Side Chains at a Nanobody Interface with an EthD Domain

A phenylalanine on a helix of the target, an EthD domain-containing protein, marks the site considered here. Leucines and polar residues share its helical face, and beside it lie β-strands bearing isoleucines and an asparagine. The binder is a nanobody, and its variants form a ranked series in which each is compared with the incumbent, the best design so far. All structures and binding outcomes are predicted by computation, and none is measured.

Target sequence: MFPILKYQNLRETVFNITSIYQKKENYHFDFSYYLEVHMPKSISLLSKGKGYRGVSVERGIDLPDGQLDSSFVAVCNYYFDTPEDFLNAFLPHAGELQEDIKNYTNIVPINQVSSVEIFVSPGNK

Starting nanobody: QLQLVESGGGLVQAGGSMRLSCAASRNAKFLALGWHRQAPGKQRELVAKILLEKITYADSVKGRFTISRDNTKNTVYLQMNSLKVEDTAVYYCAALESLTLEEYWGQGTQVTVSS

Predicted starting complex, target first:
Amino acid sequence: MFPILKYQNLRETVFNITSIYQKKENYHFDFSYYLEVHMPKSISLLSKGKGYRGVSVERGIDLPDGQLDSSFVAVCNYYFDTPEDFLNAFLPHAGELQEDIKNYTNIVPINQVSSVEIFVSPGNK
Amino acid sequence: QLQLVESGGGLVQAGGSMRLSCAASRNAKFLALGWHRQAPGKQRELVAKILLEKITYADSVKGRFTISRDNTKNTVYLQMNSLKVEDTAVYYCAALESLTLEEYWGQGTQVTVSS
Repeated sequence: MFPILKYQNLRETVFNITSIYQKKENYHFDFSYYLEVHMPKSISLLSKGKGYRGVSVERGIDLPDGQLDSSFVAVCNYYFDTPEDFLNAFLPHAGELQEDIKNYTNIVPINQVSSVEIFVSPGNK
Repeated sequence: QLQLVESGGGLVQAGGSMRLSCAASRNAKFLALGWHRQAPGKQRELVAKILLEKITYADSVKGRFTISRDNTKNTVYLQMNSLKVEDTAVYYCAALESLTLEEYWGQGTQVTVSS
């Protein structure tokens, strides 16, 4: 791997649209449905959009004795060239995707649009 | 629950003007706002939208219609000028809330353009 490629062009702005599922009292979250039904459908729809750059889906990690206790049950990050590109990709499917949330959780996710200031991709395993 | 309420529709002669308003029932921030319309026997189509700061119009209304927003009143407007009979439709406002990414639709307002 060449050193220049390691640091990616930091001046090409990429945006992260983050959906965060915070823990709440009496929550439920069906990760099997989320990872096997909801997210594959979402990715198949949004990855066709102009400016799509990628996606990550994260599960919070807890330990039984509280040594590690996540605040977020799950996090989804979509990466797009611009927030408008995300909105154009998402809006035709917004109703379908939002209605599907009840099939895996009673958590109302909160969302944030962020400028990606530094990105170093995970290495190969 | 957030509700969107359209107003300003009605009967107008061809060549006339009309302004539609859409008010949100509570303070909310929106990533997207728009107007759609559905003529009898046709599918609902986009008329105009605001995505963040970018405005887009359907080709059939470009130059005649103007979308705008007033954030202090939680209201989006559609100014329709040089109306044509083919503009006759039920007009719906739609919004996407920034915090939840939930999509909301109004009940619609009838616009009828007579020759």

Numbering is sequential along each chain and follows no antibody scheme. Target residues are identified as such, and all others belong to the binder.

Trial 1 makes L99Q/L101Y in CDR3. L99 lies against target I110 and hydrogen-bonds through its backbone to target N111, while L101 rests on target F86, F90 and N111, its backbone bonded to target Q98. For predicted binding, the pair is highly detrimental. No reliable pose emerges. Added polarity may be costly at these positions, but the two effects cannot be separated.

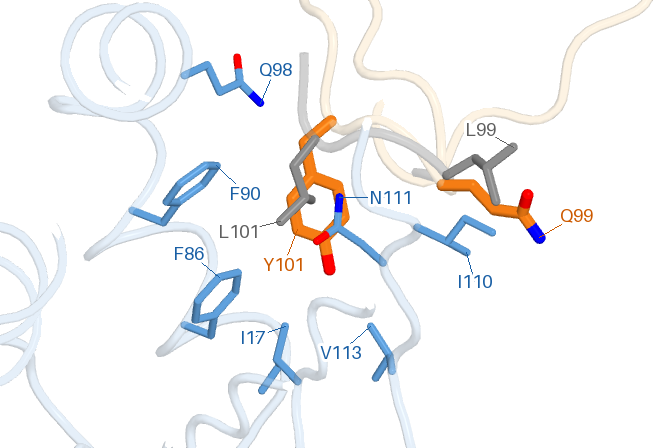
L99Q/L101Y near target F86, F90, I110 and N111, with old side chains gray, new ones orange and target residues blue. Here and below, any dashes link polar atoms that lie close in one sampled model; some don't hold up in repeat predictions, and the text doesn't count them.

Trial 2 makes L96W, replacing a CDR3 leucine that contacts target F90 and L91. With this substitution, predicted affinity falls sharply. The binder cannot be placed with confidence, perhaps because the indole ring needs more room than the helix leaves.

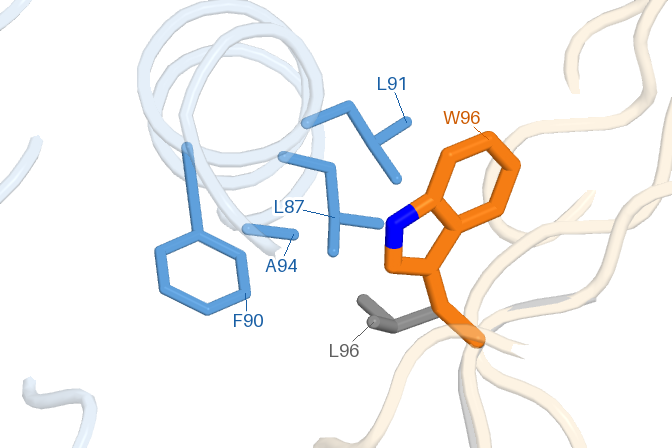
L96W, laid onto the incumbent's pose, beside target L87, F90, L91 and A94.

Trial 3 makes L31Y/A32V in CDR1, where L31 touches target L87 and A32 touches target L91. Once both changes are made, the binder is expected to grip far more loosely than the incumbent. Its position is uncertain. Both side chains grow, so crowding by either is plausible.

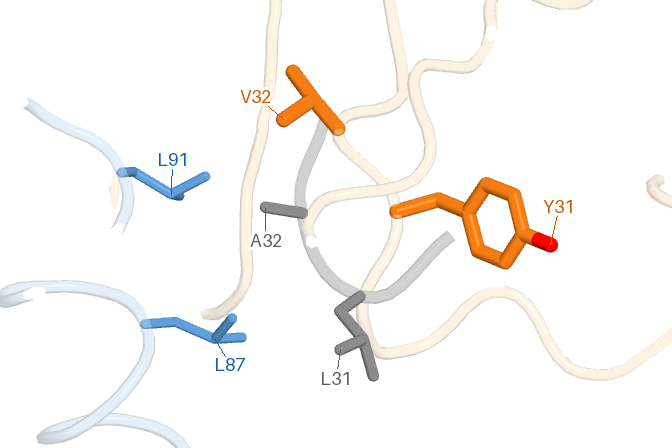
L31Y/A32V beside target L87 and L91.

Trial 4 makes K49Y at a CDR2 lysine that hydrogen-bonds to target N88. With the tyrosine included, the binder is predicted to underperform the incumbent. There is no dependable pose, but a rigid ring may be unable to reproduce the flexible lysine's polar contact.

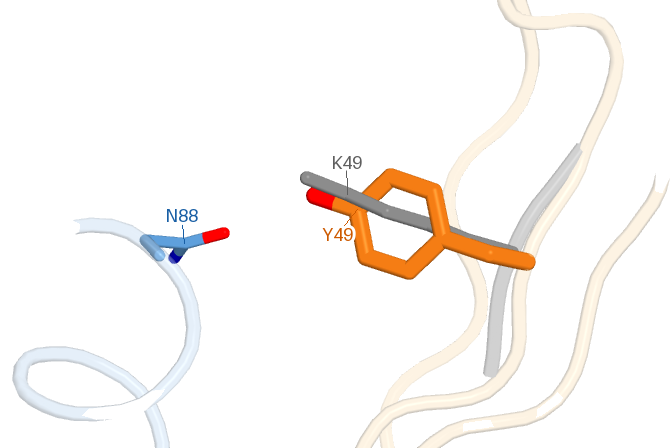
K49Y, laid onto the incumbent's pose, beside target N88.

Trial 5 makes L101Y/E103D. L101 sits against target F86, F90 and N111, and E103, also in CDR3, against target A94. The combination is computed to be very harmful to binding and yields no trustworthy pose. Tyrosine at 101 is shared with trial 1 and so falls under suspicion, although neither trial isolates it.

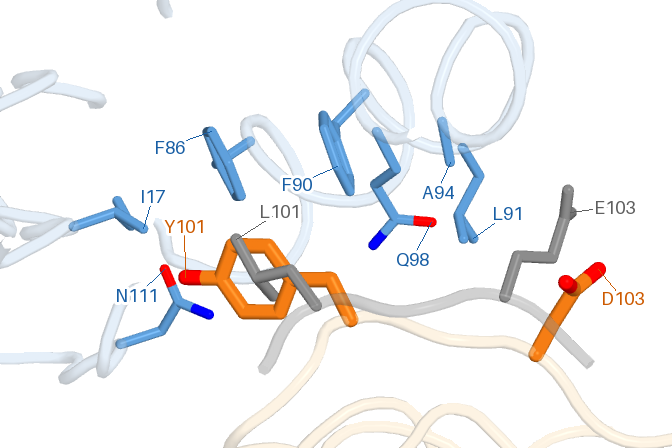
L101Y/E103D near target F86, F90, A94 and N111.

Trial 6 makes T100V at a CDR3 residue whose backbone hydrogen-bonds to target Q98 and N111. Modelled affinity falls, and the pose becomes uncertain. Valine is shaped much like threonine, so the hydroxyl may help hold the loop, though the backbone contacts alone do not explain the loss.

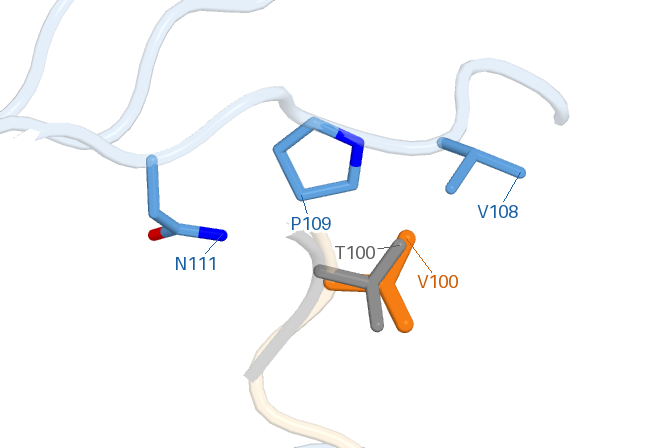
T100V near target V108, P109 and N111.

Trial 7 makes L101F, again at the leucine facing target F86, F90 and N111. Once it is made, the binder is predicted to grip more tightly, and this variant becomes the incumbent. F101 keeps those contacts and the backbone bond to target Q98, and also reaches target I17. The ring probably fills the hydrophobic space between helix and strand more completely. Tyrosine differs only by a hydroxyl, which may be hard to bury there.

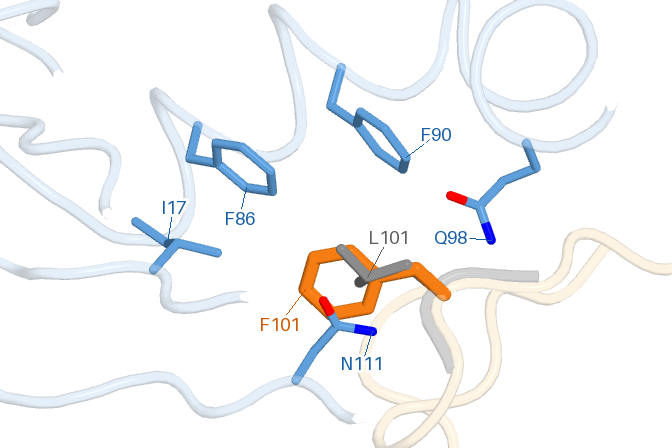
L101F among target I17, F86, F90, Q98 and N111.

Trial 8 makes A32M at the alanine touching target L91. With methionine present, the binder is expected to trail the incumbent. M32 meets target L87 instead, and L31 loses that contact. L96 shifts from target F90 to target L87, and K49 trades its bond to target N88 for a salt bridge with target E84. The long side chain seems to push its neighbors out of register.

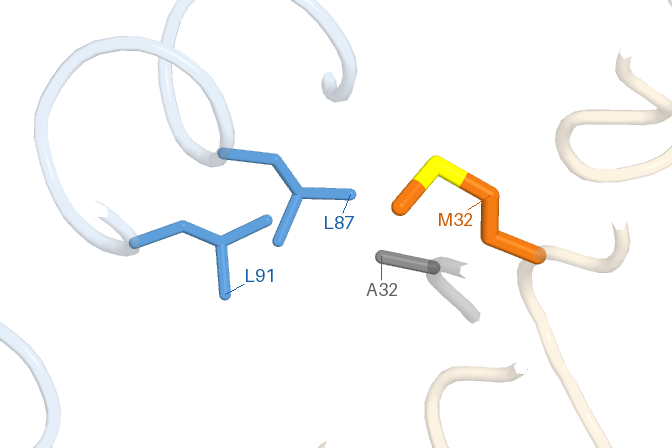
A32M beside target L87 and L91.

Trial 9 makes L51V, shortening a CDR2 leucine that rests on target L87. In predicted binding, the substitution is detrimental. V51 still touches target L87 and adds target E84, while E103 gains a hydrogen bond to the backbone of target G95. These contacts do not account for the decline, though valine may fit less snugly.

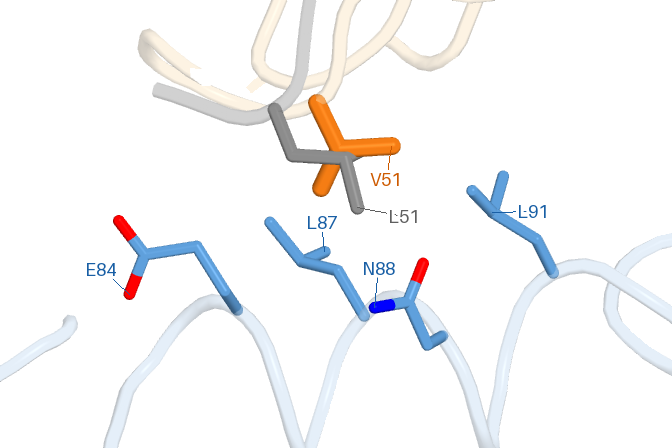
L51V near target E84, L87, N88 and L91.

Trial 10 makes K49S/E102H. K49 bonds to target N88, whereas E102 in CDR3 only grazes target Q98. With the pair, computed affinity drops. S49 finds no lasting partner, H102 remains peripheral, and T100 loses its backbone bond to target Q98. Serine may be too short to replace lysine, but the histidine could also contribute.

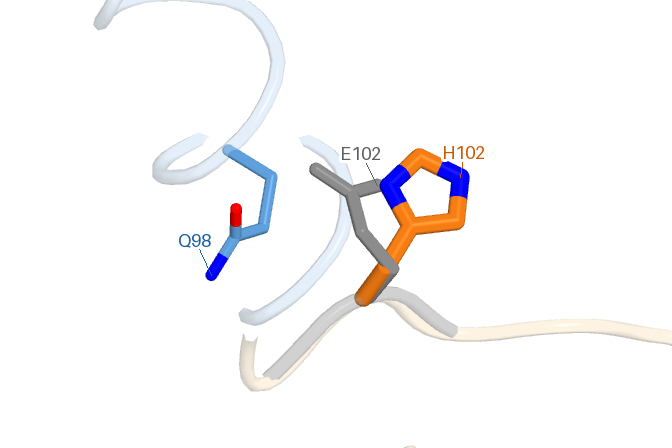
E102H beside target Q98.

Trial 11 makes L52F/K54N in CDR2, where L52 lies against target P83 and E84, and K54 against target E84. The resulting binder is predicted to hold more loosely than the incumbent. Both new residues keep the same partners, so the contacts leave the cause open.

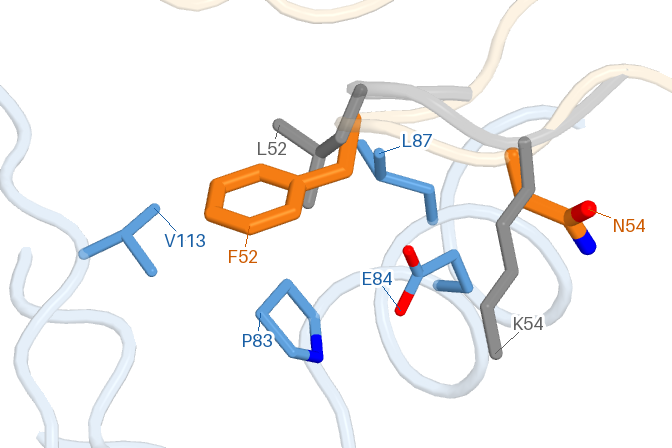
L52F/K54N near target P83, E84, L87 and V113.

Trial 12 makes F101M, removing the ring that contacts target I17, F86, F90 and N111. As long as methionine is there, the binder is expected to underperform the incumbent. M101 loses target I17 and the backbone bond to target Q98. L99 also loses target I110 and its backbone pairing with target N111, and T100 no longer bonds to that asparagine. This suggests that the ring steadies the adjoining stretch of CDR3.

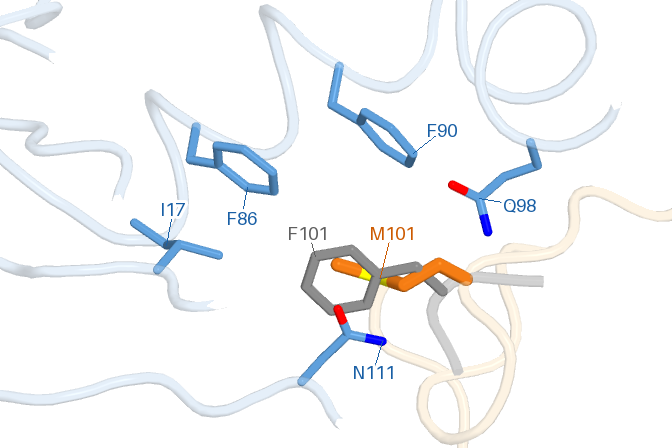
F101M among target I17, F86, F90, Q98 and N111.

Trial 13 makes L99I/E103L. L99 touches target I110 and pairs with the backbone of target N111, and E103 lies on target A94. For predicted binding, the pair is beneficial, and it joins L101F in the new incumbent. I99 keeps the backbone bonds but gives up target I110, and L103 stays on target A94. Leucine may suit alanine's methyl group better than glutamate does, and β-branched isoleucine may favor an extended backbone, but neither can be credited alone.

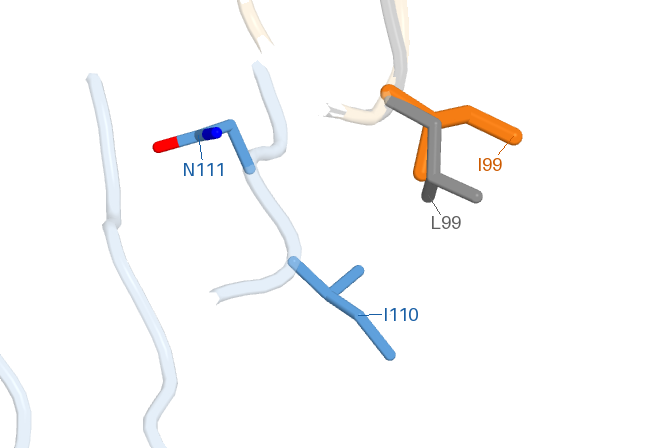
L99I beside target I110 and N111.

Trial 14 makes L96D/T100R. L96 contacts target F90 and L91, and the T100 backbone bonds to target Q98 and N111. Predicted affinity falls steeply, leaving no credible pose. A carboxylate against a hydrophobic helix face is probably costly, and arginine may also disturb the loop.

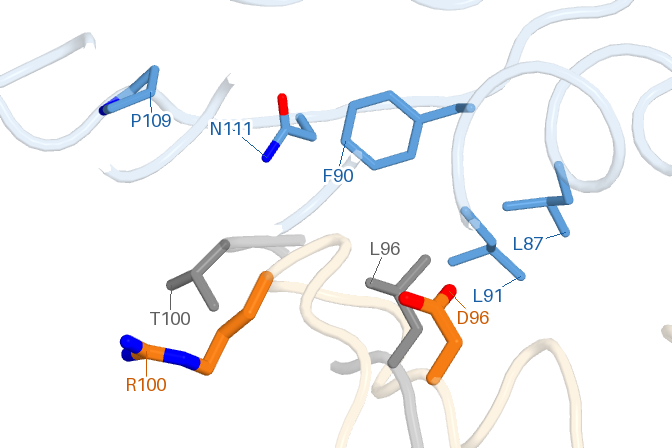
L96D/T100R near target F90, L91, P109 and N111.

Trial 15 makes L51F/L52P. In the incumbent, L51 touches target E84 and L87, and L52 touches target P83 and E84. Once these substitutions are made, the modelled grip is far looser, and the binder's placement is unresolved. Phenylalanine may crowd the helix, proline may distort CDR2, or both.

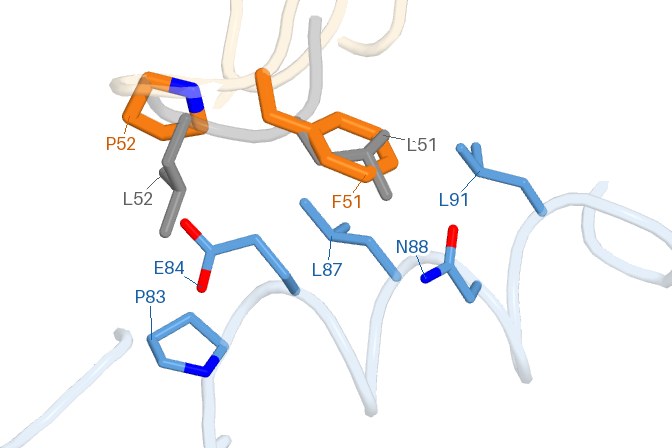
L51F/L52P near target P83, E84, L87 and N88.

Trial 16 makes L51S/S98G, changing the leucine on target E84 and L87 and a CDR3 serine that brushes target N111. With both included, the binder is predicted to fall far behind the incumbent. S51 hydrogen-bonds to target E84 but leaves target L87, which L52 now touches. G98 remains marginal, and the L103 backbone gains a bond to target Q98. The new bonds may not repay the lost leucine packing, and glycine may loosen CDR3.

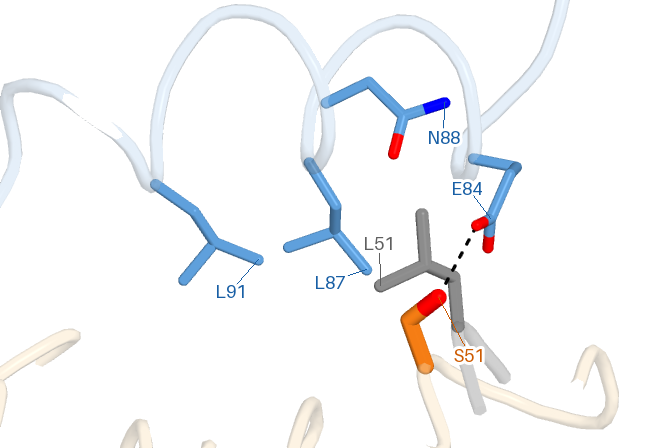
L51S near target E84, L87, N88 and L91.

Trial 17 makes A32V alone, at the alanine on target L91. As far as predicted binding goes, it is roughly neutral, and the incumbent stays. V32 only skims target L87 and L91. K49 loses its bond to target N88 and L96 loses target L91, while L52 gains target L87 and E102 settles against target Q98, changes that may offset one another. The result points to L31Y as the likelier culprit in trial 3, although the surrounding sequence differs.

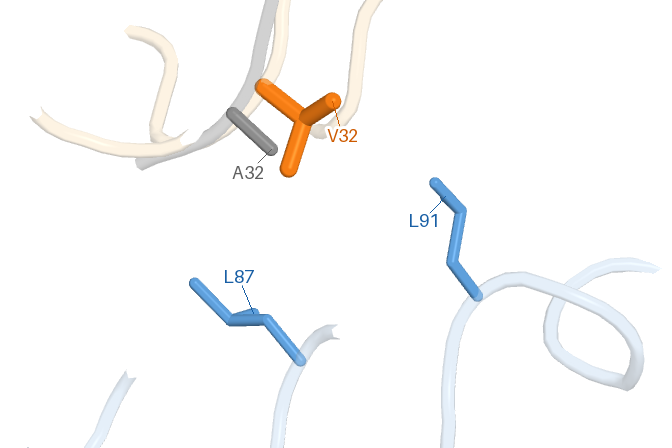
A32V beside target L87 and L91.

Trial 18 makes L51S/I99R. L51 rests on target E84 and L87, and I99 bonds through its backbone to target N111. With this pair, predicted affinity declines. S51 again bonds to target E84 as L52 picks up target L87, while R99 preserves the backbone bonds and reaches target I110. Since position 99 keeps its bonds and every variant lacking L51 fares worse, the serine is the more probable cause.

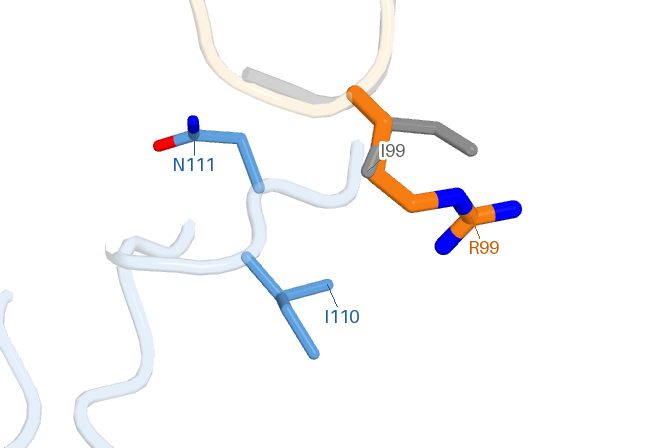
I99R beside target I110 and N111.

The best design overall is that of trial 13, carrying L99I/L101F/E103L. Its predicted binding is far better than that of the start, and its interface is modelled with moderate confidence.

Final nanobody: QLQLVESGGGLVQAGGSMRLSCAASRNAKFLALGWHRQAPGKQRELVAKILLEKITYADSVKGRFTISRDNTKNTVYLQMNSLKVEDTAVYYCAALESITFELYWGQGTQVTVSS

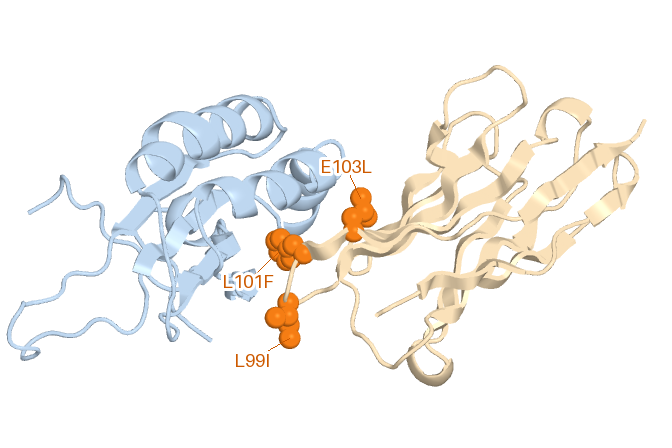
The final complex, with the target pale blue, the binder pale orange and the side chains of L99I/L101F/E103L as orange spheres.

The predictions favor a binder whose CDR3 spans the target's helix and strand. The clearest preference is for phenylalanine at 101, against target I17, F86, F90 and N111. Beside it, positions 99 and 100 should keep their backbone bonds to target N111, with threonine preferred to valine at 100. Isoleucine at 99 and leucine at 103, the latter over target A94, are favored as a pair.

Along the helix, the predictions favor leucine at 96 against target F90 and L91, and at 51 against target L87. They also favor a small residue at 32 and lysine at 49 within reach of target N88. Keeping L31, L52 and K54 is supported only by paired substitutions. The changes to avoid are tryptophan at 96, methionine at 32 or 101, tyrosine at 49 and a shorter side chain at 51, along with, less certainly, a hydroxyl on the ring at 101, a charge at 96 or proline at 52.